The target was a DUF551 domain-containing protein from Blautia, with this sequence: MRLIDADAFKEQVAGIAIKENLPADKCNALCELIEMQPTAGSWHKVADGDLPKGPYRSKRKFYCKERDHGYRILLYDDKGFYYYSCSLDIGIDNEQISAWMELPEYEEEKNG

Its binding site consisted mostly of strands and neighboring loops. The binder was an 82-residue helical minibinder, which began as: GRLIREFKMYVIPALEEAERRARSSEDIFRMVSAEIVRFARENGVEDQALRVVRESRELKDVYERVLPILERVEAAREAAAQ

Modelled complex:
Amino acid sequence: MRLIDADAFKEQVAGIAIKENLPADKCNALCELIEMQPTAGSWHKVADGDLPKGPYRSKRKFYCKERDHGYRILLYDDKGFYYYSCSLDIGIDNEQISAWMELPEYEEEKNG
Amino acid sequence: GRLIREFKMYVIPALEEAERRARSSEDIFRMVSAEIVRFARENGVEDQALRVVRESRELKDVYERVLPILERVEAAREAAAQ
């Protein structure tokens, strides 16, 4: 999944509308459609049985919403979610995690 | 159960704070062990936790040895509630 900046996208729509002579009512309709989109997050609900999948050997990190409150970056392996530090790993029961999402990858070599 | 969940949620922030503030791994050990002992005191097992800290050389040992003490407290509380 790729995320977009809705404000920046609306500016691009306006720029294309000027360049291609798109009628203003069409441009406004596109911007309204953008505003109607839910804020994107590829949240996976743990209650639905949707848990992170392997490979576990890479120690992949996930952005997690904890049930009681707060957000935390956690790892996941065949034993479940866990907090990782240099001093101590602490397992967190799956039922304490409401949802998780993959962290975006950073690509330095992408160019236009 | 609940007590073990509360313990984990108590230790994680203490560990995060210690890792930000500590000057050494010995500082991390001392700071987080103190919080673990405080949690144990609030649950009636301070002396057992202090013994674990005294006998341990690293934080992993403290955490892993205090955990079953708290599991016994939790089990006793659940039995008493029946």
């Amino acid at each position: 999944m790729r995320l977009i900046d809705a404000d920046a996208f609306k500016e691009q729509v306006a720029g294309i509308a000027i360049k291609e002579n798109l009628p203003a009512d069409k441009c406004n309709a596109l911007c309204e459609l953008i505003e109607m989109q839910p804020t994107a997050g590829s949240w996976h609900k743990v209650a639905d049985g949707d848990l992170p999948k392997g490979p576990y050997r890479s120690k992949r990190k996930f952005y997690c919403k904890e049930r009681d409150h707060g957000y935390r970056i956690l790892l996941y392996d065949d034993k479940g979610f866990y907090y990782y530090s240099c001093s101590l790993d602490i397992g967190i029961d799956n039922e304490q995690i409401s949802a998780w999402m993959e962290l975006p990858e950073y690509e330095e070599e992408k160019n236009g | 159960g609940r007590l073990i969940r509360e313990f984990k949620m108590y230790v994680i922030p203490a560990l995060e704070e210690a890792e930000r503030r500590a000057r050494s791994s010995e500082d991390i050990f001392r700071m987080v062990s103190a919080e673990i002992v405080r949690f144990a005191r609030e649950n009636g097992v301070e002396d057992q936790a202090l013994r674990v800290v005294r006998e341990s050389r690293e934080l992993k040992d403290v955490y892993e040895r205090v955990l079953p003490i708290l599991e016994r407290v939790e089990a006793a509380r659940e039995a008493a509630a029946q």

Every structure and change in binding described here came from a computational prediction, and none was measured.

At the start, the binder's first helix lay across target Tyr83, Leu88, Ile90 and Ile92, with polar contacts to target Arg72, Ser85 and Gly91. Its fourth helix also rested on target Leu88 and Ile90. Each design was made from the best one so far, called the reference, and compared with it. All substitutions were in the binder.

The first design changed valine 11 to alanine and isoleucine 28 to serine. Val11, in the first helix, had rested against target Ile90, while Ile28, in the second, grazed target Ser87. The pair was predicted to destabilize the complex and was dropped. No reliable bound arrangement emerged, so lost hydrophobic contact was only a possible explanation.

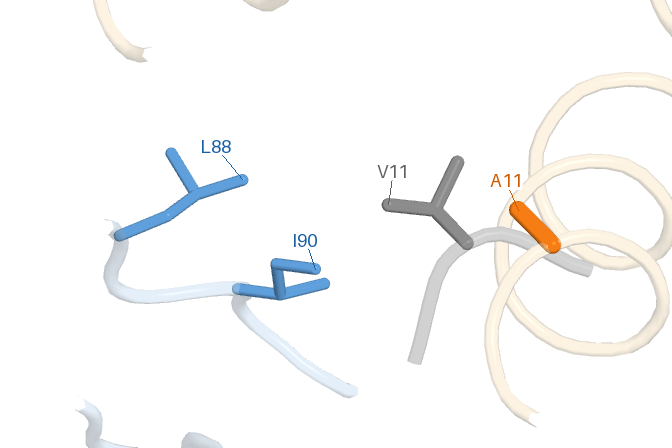
Valine 11 to alanine near target Leu88 and Ile90, with the old side chain gray, the new one orange and target residues blue. These views use one predicted model apiece and draw its polar contacts as dashes; the text counts only contacts that most of the models share.

Next came methionine 9 to tyrosine and leucine 15 to methionine, both in the first helix. Met9 had touched target Ile92, and Leu15 target Tyr83 and Leu88. By the model, this design was more likely to bind, and it became the reference. Tyr9 lay against target Glu66 and His69 and hydrogen-bonded to that glutamate, while Met15 kept the leucine's partners and added target Ser85. Either the new polar bond or methionine's longer reach could have helped.

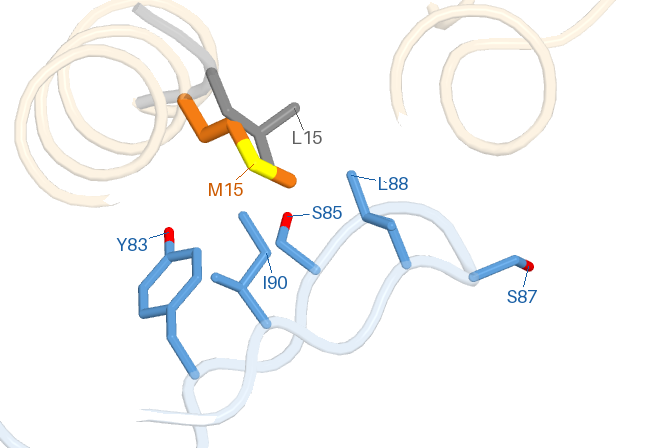
Leucine 15 to methionine among target Tyr83, Ser85, Ser87, Leu88 and Ile90.

Glutamate 16 to methionine was then paired with leucine 59 to methionine. Glu16, in the first helix, had formed a salt bridge with target Arg72 and touched target Tyr83; Leu59, in the fourth, had met target Leu88. The design was less likely to bind, by the model. Both methionines preserved the packing, but the salt bridge was gone, making the missing charge the likelier cause.

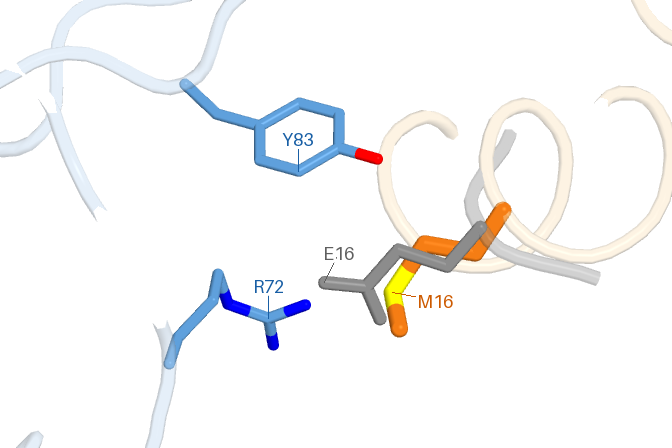
Glutamate 16 to methionine beside target Arg72 and Tyr83.

Lysine 8 to arginine was tried alone. From the first helix, Lys8 had leaned on target Ile90 and hydrogen-bonded to the backbone of target Gly91. The substitution was predicted to destabilize the complex. Arg8 still touched Ile90 but exchanged the backbone bond for a salt bridge with target Asp93. Charge pairs exposed to water often contribute little, and this one apparently did not repay the loss.

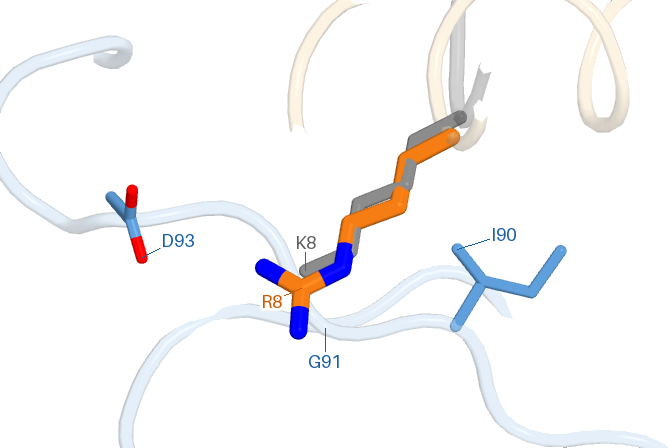
Lysine 8 to arginine with target Ile90, Gly91 and Asp93.

The following design changed tyrosine 9 to arginine, replacing the ring that contacted target Glu66 and His69. The model made binding less likely. Arg9 touched and hydrogen-bonded to His69 but did not engage Glu66, despite their opposite charges. A rigid ring may have been better shaped to meet both target residues at once.

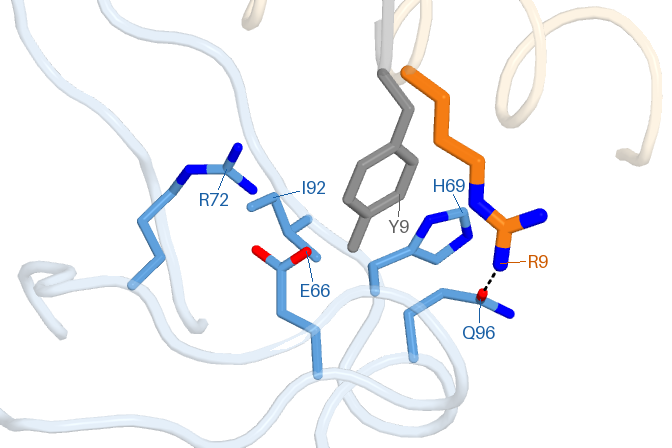
Tyrosine 9 to arginine near target Glu66, His69 and Ile92.

Glutamate 16 to tyrosine came with lysine 60 to asparagine. Glu16 had paired with target Arg72 beside Tyr83, whereas Lys60, in the fourth helix, only brushed target Ser87 and Leu88. Together they were predicted to destabilize the complex greatly. The binder could not be placed with confidence, leaving no contacts to interpret, although tyrosine could not have supplied the glutamate's charge.

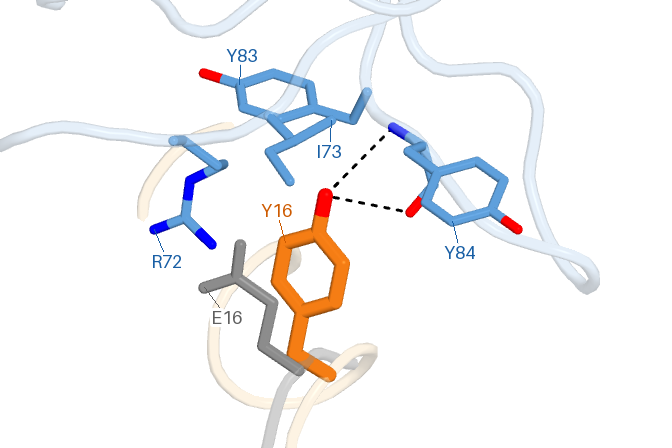
Glutamate 16 to tyrosine near target Arg72, Ile73, Tyr83 and Tyr84.

Another design combined proline 13 to alanine with glutamate 16 to phenylalanine. Pro13, in the first helix, had no consistent partner, and Glu16 had contacted target Arg72 and Tyr83. This design was far less likely to bind, by the model. Ala13 found no partner either. Phe16 lay against both target residues without a salt bridge, and binder Ile12 lost contact with Arg72. Aromatic packing seemed a poor replacement for the charge pair, though the alanine's share was unknown.

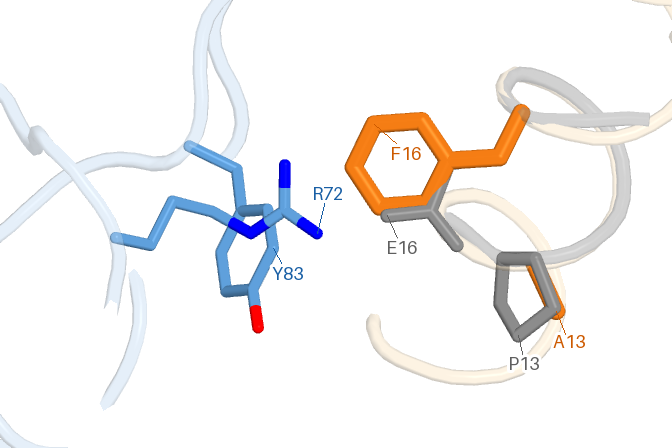
Glutamate 16 to phenylalanine and proline 13 to alanine, with target Arg72 and Tyr83.

Tyrosine 9 to histidine and glutamate 16 to glutamine followed. Tyr9 had engaged target Glu66 and His69, and Glu16 target Arg72 and Tyr83. The prediction was a less stable complex. His9 only skimmed the tyrosine's partners, and Gln16 merely grazed Tyr83. Binder Met15 gained target Ile90, but binder Ile12 lost target Ile92. The shorter ring and the neutral amide each removed a polar link, and either loss could have mattered.

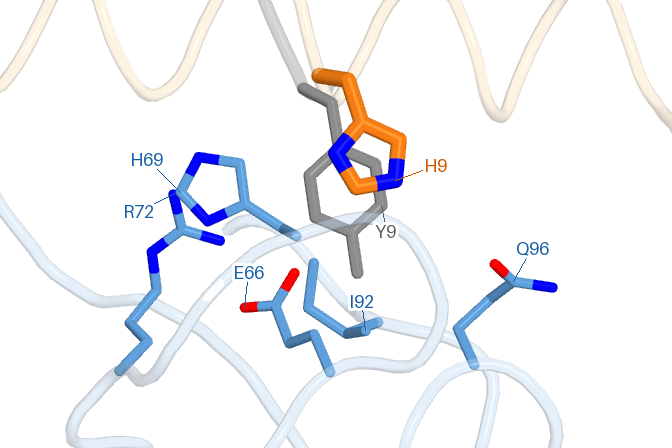
Tyrosine 9 to histidine near target Glu66, His69, Arg72 and Ile92.

The next substitutions were serine 25 to glutamate, in the second helix, and glutamate 46 to serine, in a loop. Neither old residue had touched the target consistently. The pair was predicted to stabilize the complex, and both were carried into the new reference. Glu25 just reached target Cys86 and Ser46 made no lasting contact, so their contacts did not explain the gain.

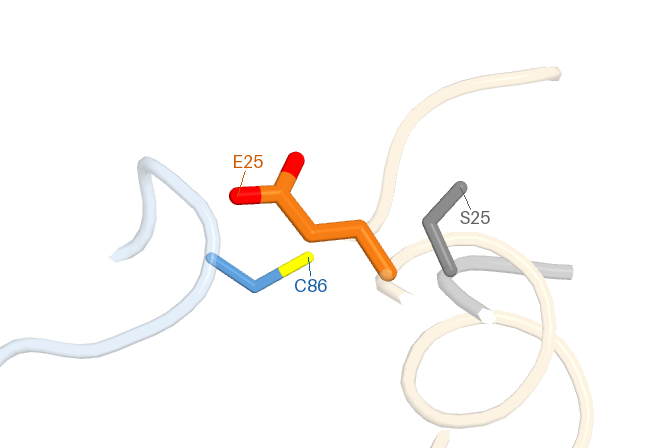
Serine 25 to glutamate near target Cys86.

On that reference, arginine 5 to lysine was combined with lysine 8 to arginine. Arg5, in the first helix, had rested on target Gln96, and Lys8 had contacted target Ile90 and the Gly91 backbone. By the model, binding became less likely. Lys5 added a hydrogen bond to Gln96 and a salt bridge with target Asp68, but sat near positively charged target Arg67. Arg8 again traded the backbone bond for target Asp93. That trade, perhaps with the repulsion, probably outweighed the additions.

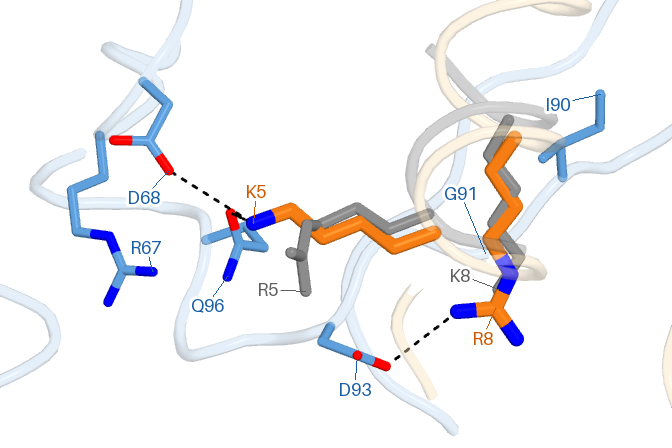
Lysine 8 to arginine and arginine 5 to lysine, with target Arg67, Asp68, Gly91, Asp93 and Gln96.

Tyrosine 9 to methionine was tried with isoleucine 28 to alanine. In this reference, Tyr9 touched target Ile92 as well as Glu66 and His69, and Ile28 sat against target Cys86. The substitutions were predicted to destabilize the complex. Met9 made only glancing contact with Glu66 and Ile92, as did Ala28 with Cys86. Looser packing and the lost hydrogen bond were both plausible causes.

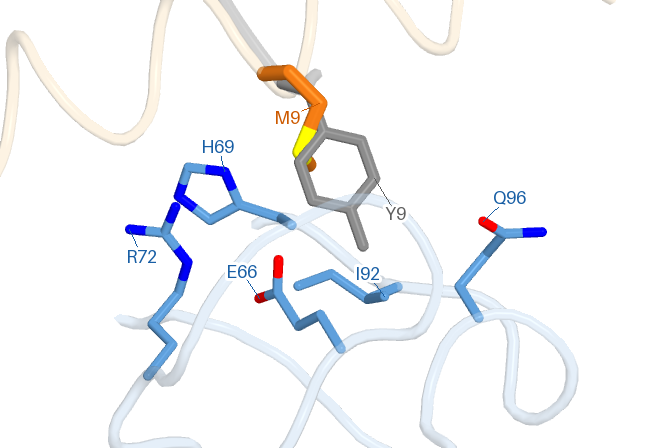
Tyrosine 9 to methionine near target Glu66, His69 and Ile92.

Then came tyrosine 9 to leucine and methionine 15 to leucine. Tyr9 had spanned target Glu66, His69 and Ile92, and Met15 target Tyr83, Ser85, Leu88 and Ile90. The model judged this design much less likely to bind. It yielded no dependable structure of the complex, so whether leucine's shorter, branched shape fitted poorly at one position or both remained open.

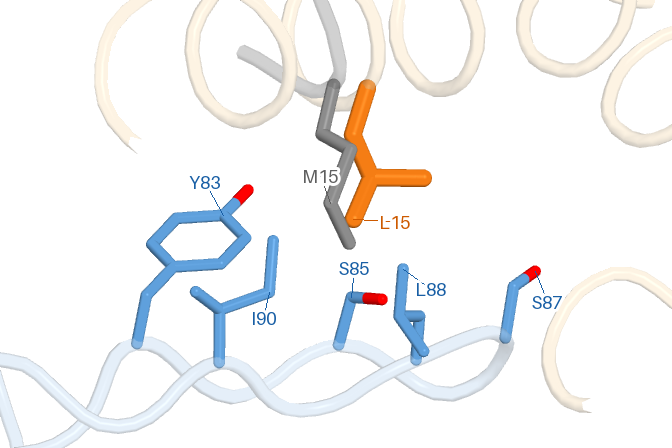
Methionine 15 to leucine among target Tyr83, Ser85, Leu88 and Ile90.

Glutamate 19 to valine was paired with isoleucine 28 to leucine. Glu19, in the first helix, had hydrogen-bonded to target Ser85, and Ile28 had touched target Cys86. A large destabilization was predicted, and the binder's placement was uncertain. Valine's side chain could not have made that hydrogen bond, but the altered branching at position 28 might also have contributed.

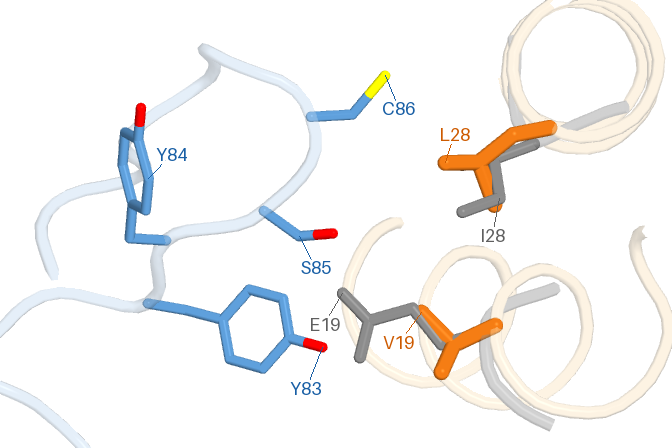
Glutamate 19 to valine and isoleucine 28 to leucine, with target Tyr83, Tyr84, Ser85 and Cys86.

Proline 13 to tyrosine was made on its own. In the reference, Pro13 only grazed target Arg72. The design was more likely to bind, by the model, and became the reference. Tyr13 lay against target His69 and hydrogen-bonded to it. Binder Met15 and Lys60 both left target Leu88, the former gaining target Cys86 and the latter a salt bridge with target Asp89. The tyrosine's reach to His69 probably helped, as might these rearrangements.

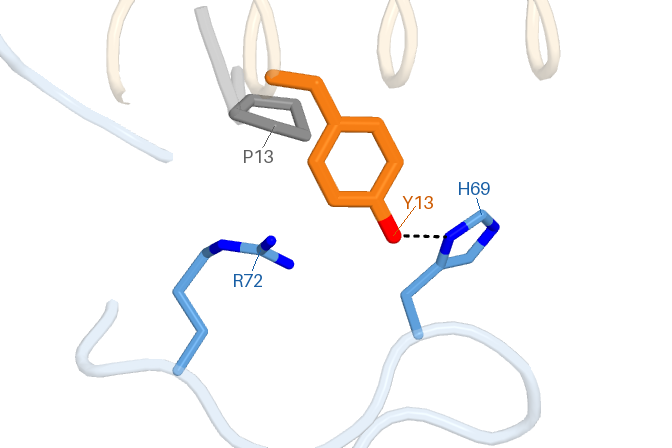
Proline 13 to tyrosine beside target His69 and Arg72.

Tyrosine 9 to phenylalanine came next. Tyr9 had hydrogen-bonded to target Glu66 while touching it and target His69 and Ile92. The substitution was predicted to destabilize the complex. Phe9 kept all three packing partners but lacked the bond, suggesting that the hydroxyl mattered. Other contacts moved too: binder Met15 exchanged target Cys86 for Leu88 and Ile90, and binder Lys60 gave up target Asp89 for Leu88.

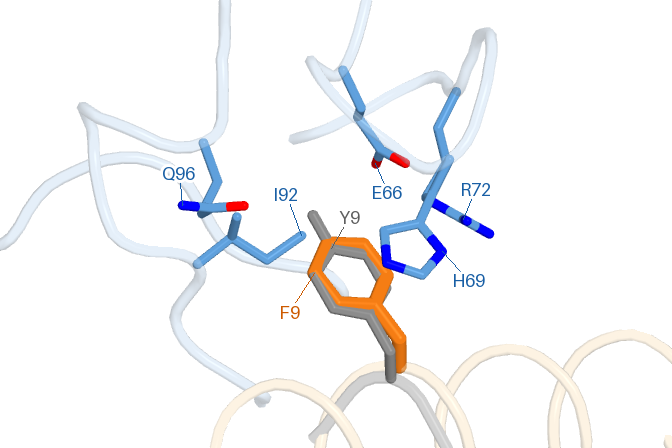
Tyrosine 9 to phenylalanine near target Glu66, His69 and Ile92.

Valine 11 to methionine was combined with tyrosine 13 to histidine. Val11 had touched target Ile90, and Tyr13 had bonded to target His69. By the model, the design was far less likely to bind. Met11 still met Ile90, but His13 only brushed target Arg72, and the binder shifted. Its Tyr9 lost the bond to target Glu66 and contact with target Ile92, and its Ile12 lost Arg72, although its Met15 and Lys60 regained target Leu88. Extra bulk at position 11 or the missing His69 link could have caused the shift.

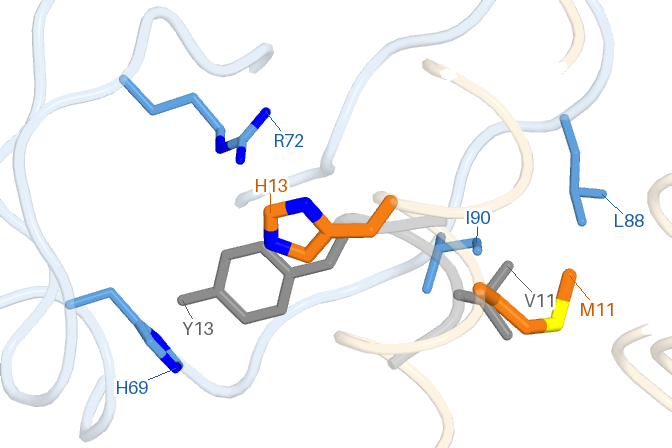
Valine 11 to methionine and tyrosine 13 to histidine, with target His69, Arg72, Leu88 and Ile90.

The best design overall was the one that introduced proline 13 to tyrosine. It also carried methionine 9 to tyrosine, leucine 15 to methionine, serine 25 to glutamate and glutamate 46 to serine. With a confidently predicted interface, it was far more likely to bind than the starting design, by the model. Its sequence was: GRLIREFKYYVIYAMEEAERRARSEEDIFRMVSAEIVRFARENGVSDQALRVVRESRELKDVYERVLPILERVEAAREAAAQ

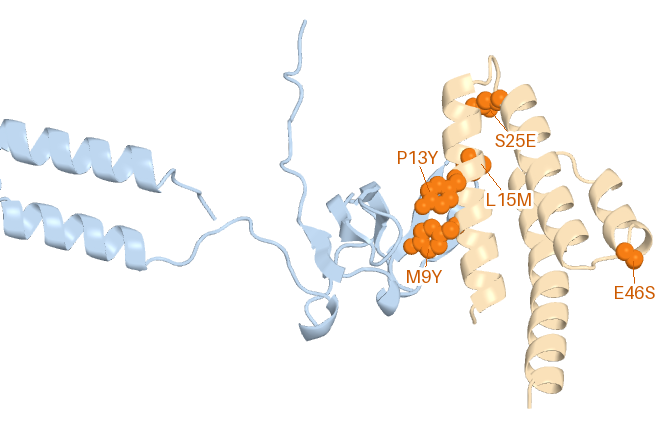
The whole final complex, with the target pale blue, the binder pale orange and side chains that differ from the start as orange spheres.

For this target, the predictions favored a helix with a hydrophobic center and well-placed polar groups around it. Binder Val11, Ile12 and Met15, supported by Ile28, Leu59 and Tyr63, covered target Tyr83, Cys86, Leu88, Ile90 and Ile92, although none was tested alone. Single substitutions gave the clearest preferences: lysine at binder position 8 for the target Gly91 backbone, tyrosine at 9 for target Glu66, and tyrosine at 13 for target His69. Paired substitutions also supported keeping glutamate at 16 for target Arg72 and, more tentatively, at 19 for target Ser85. The predictions disfavored arginine at 8, every tested replacement of Tyr9, and every design that removed the charge at 16, even when the packing survived.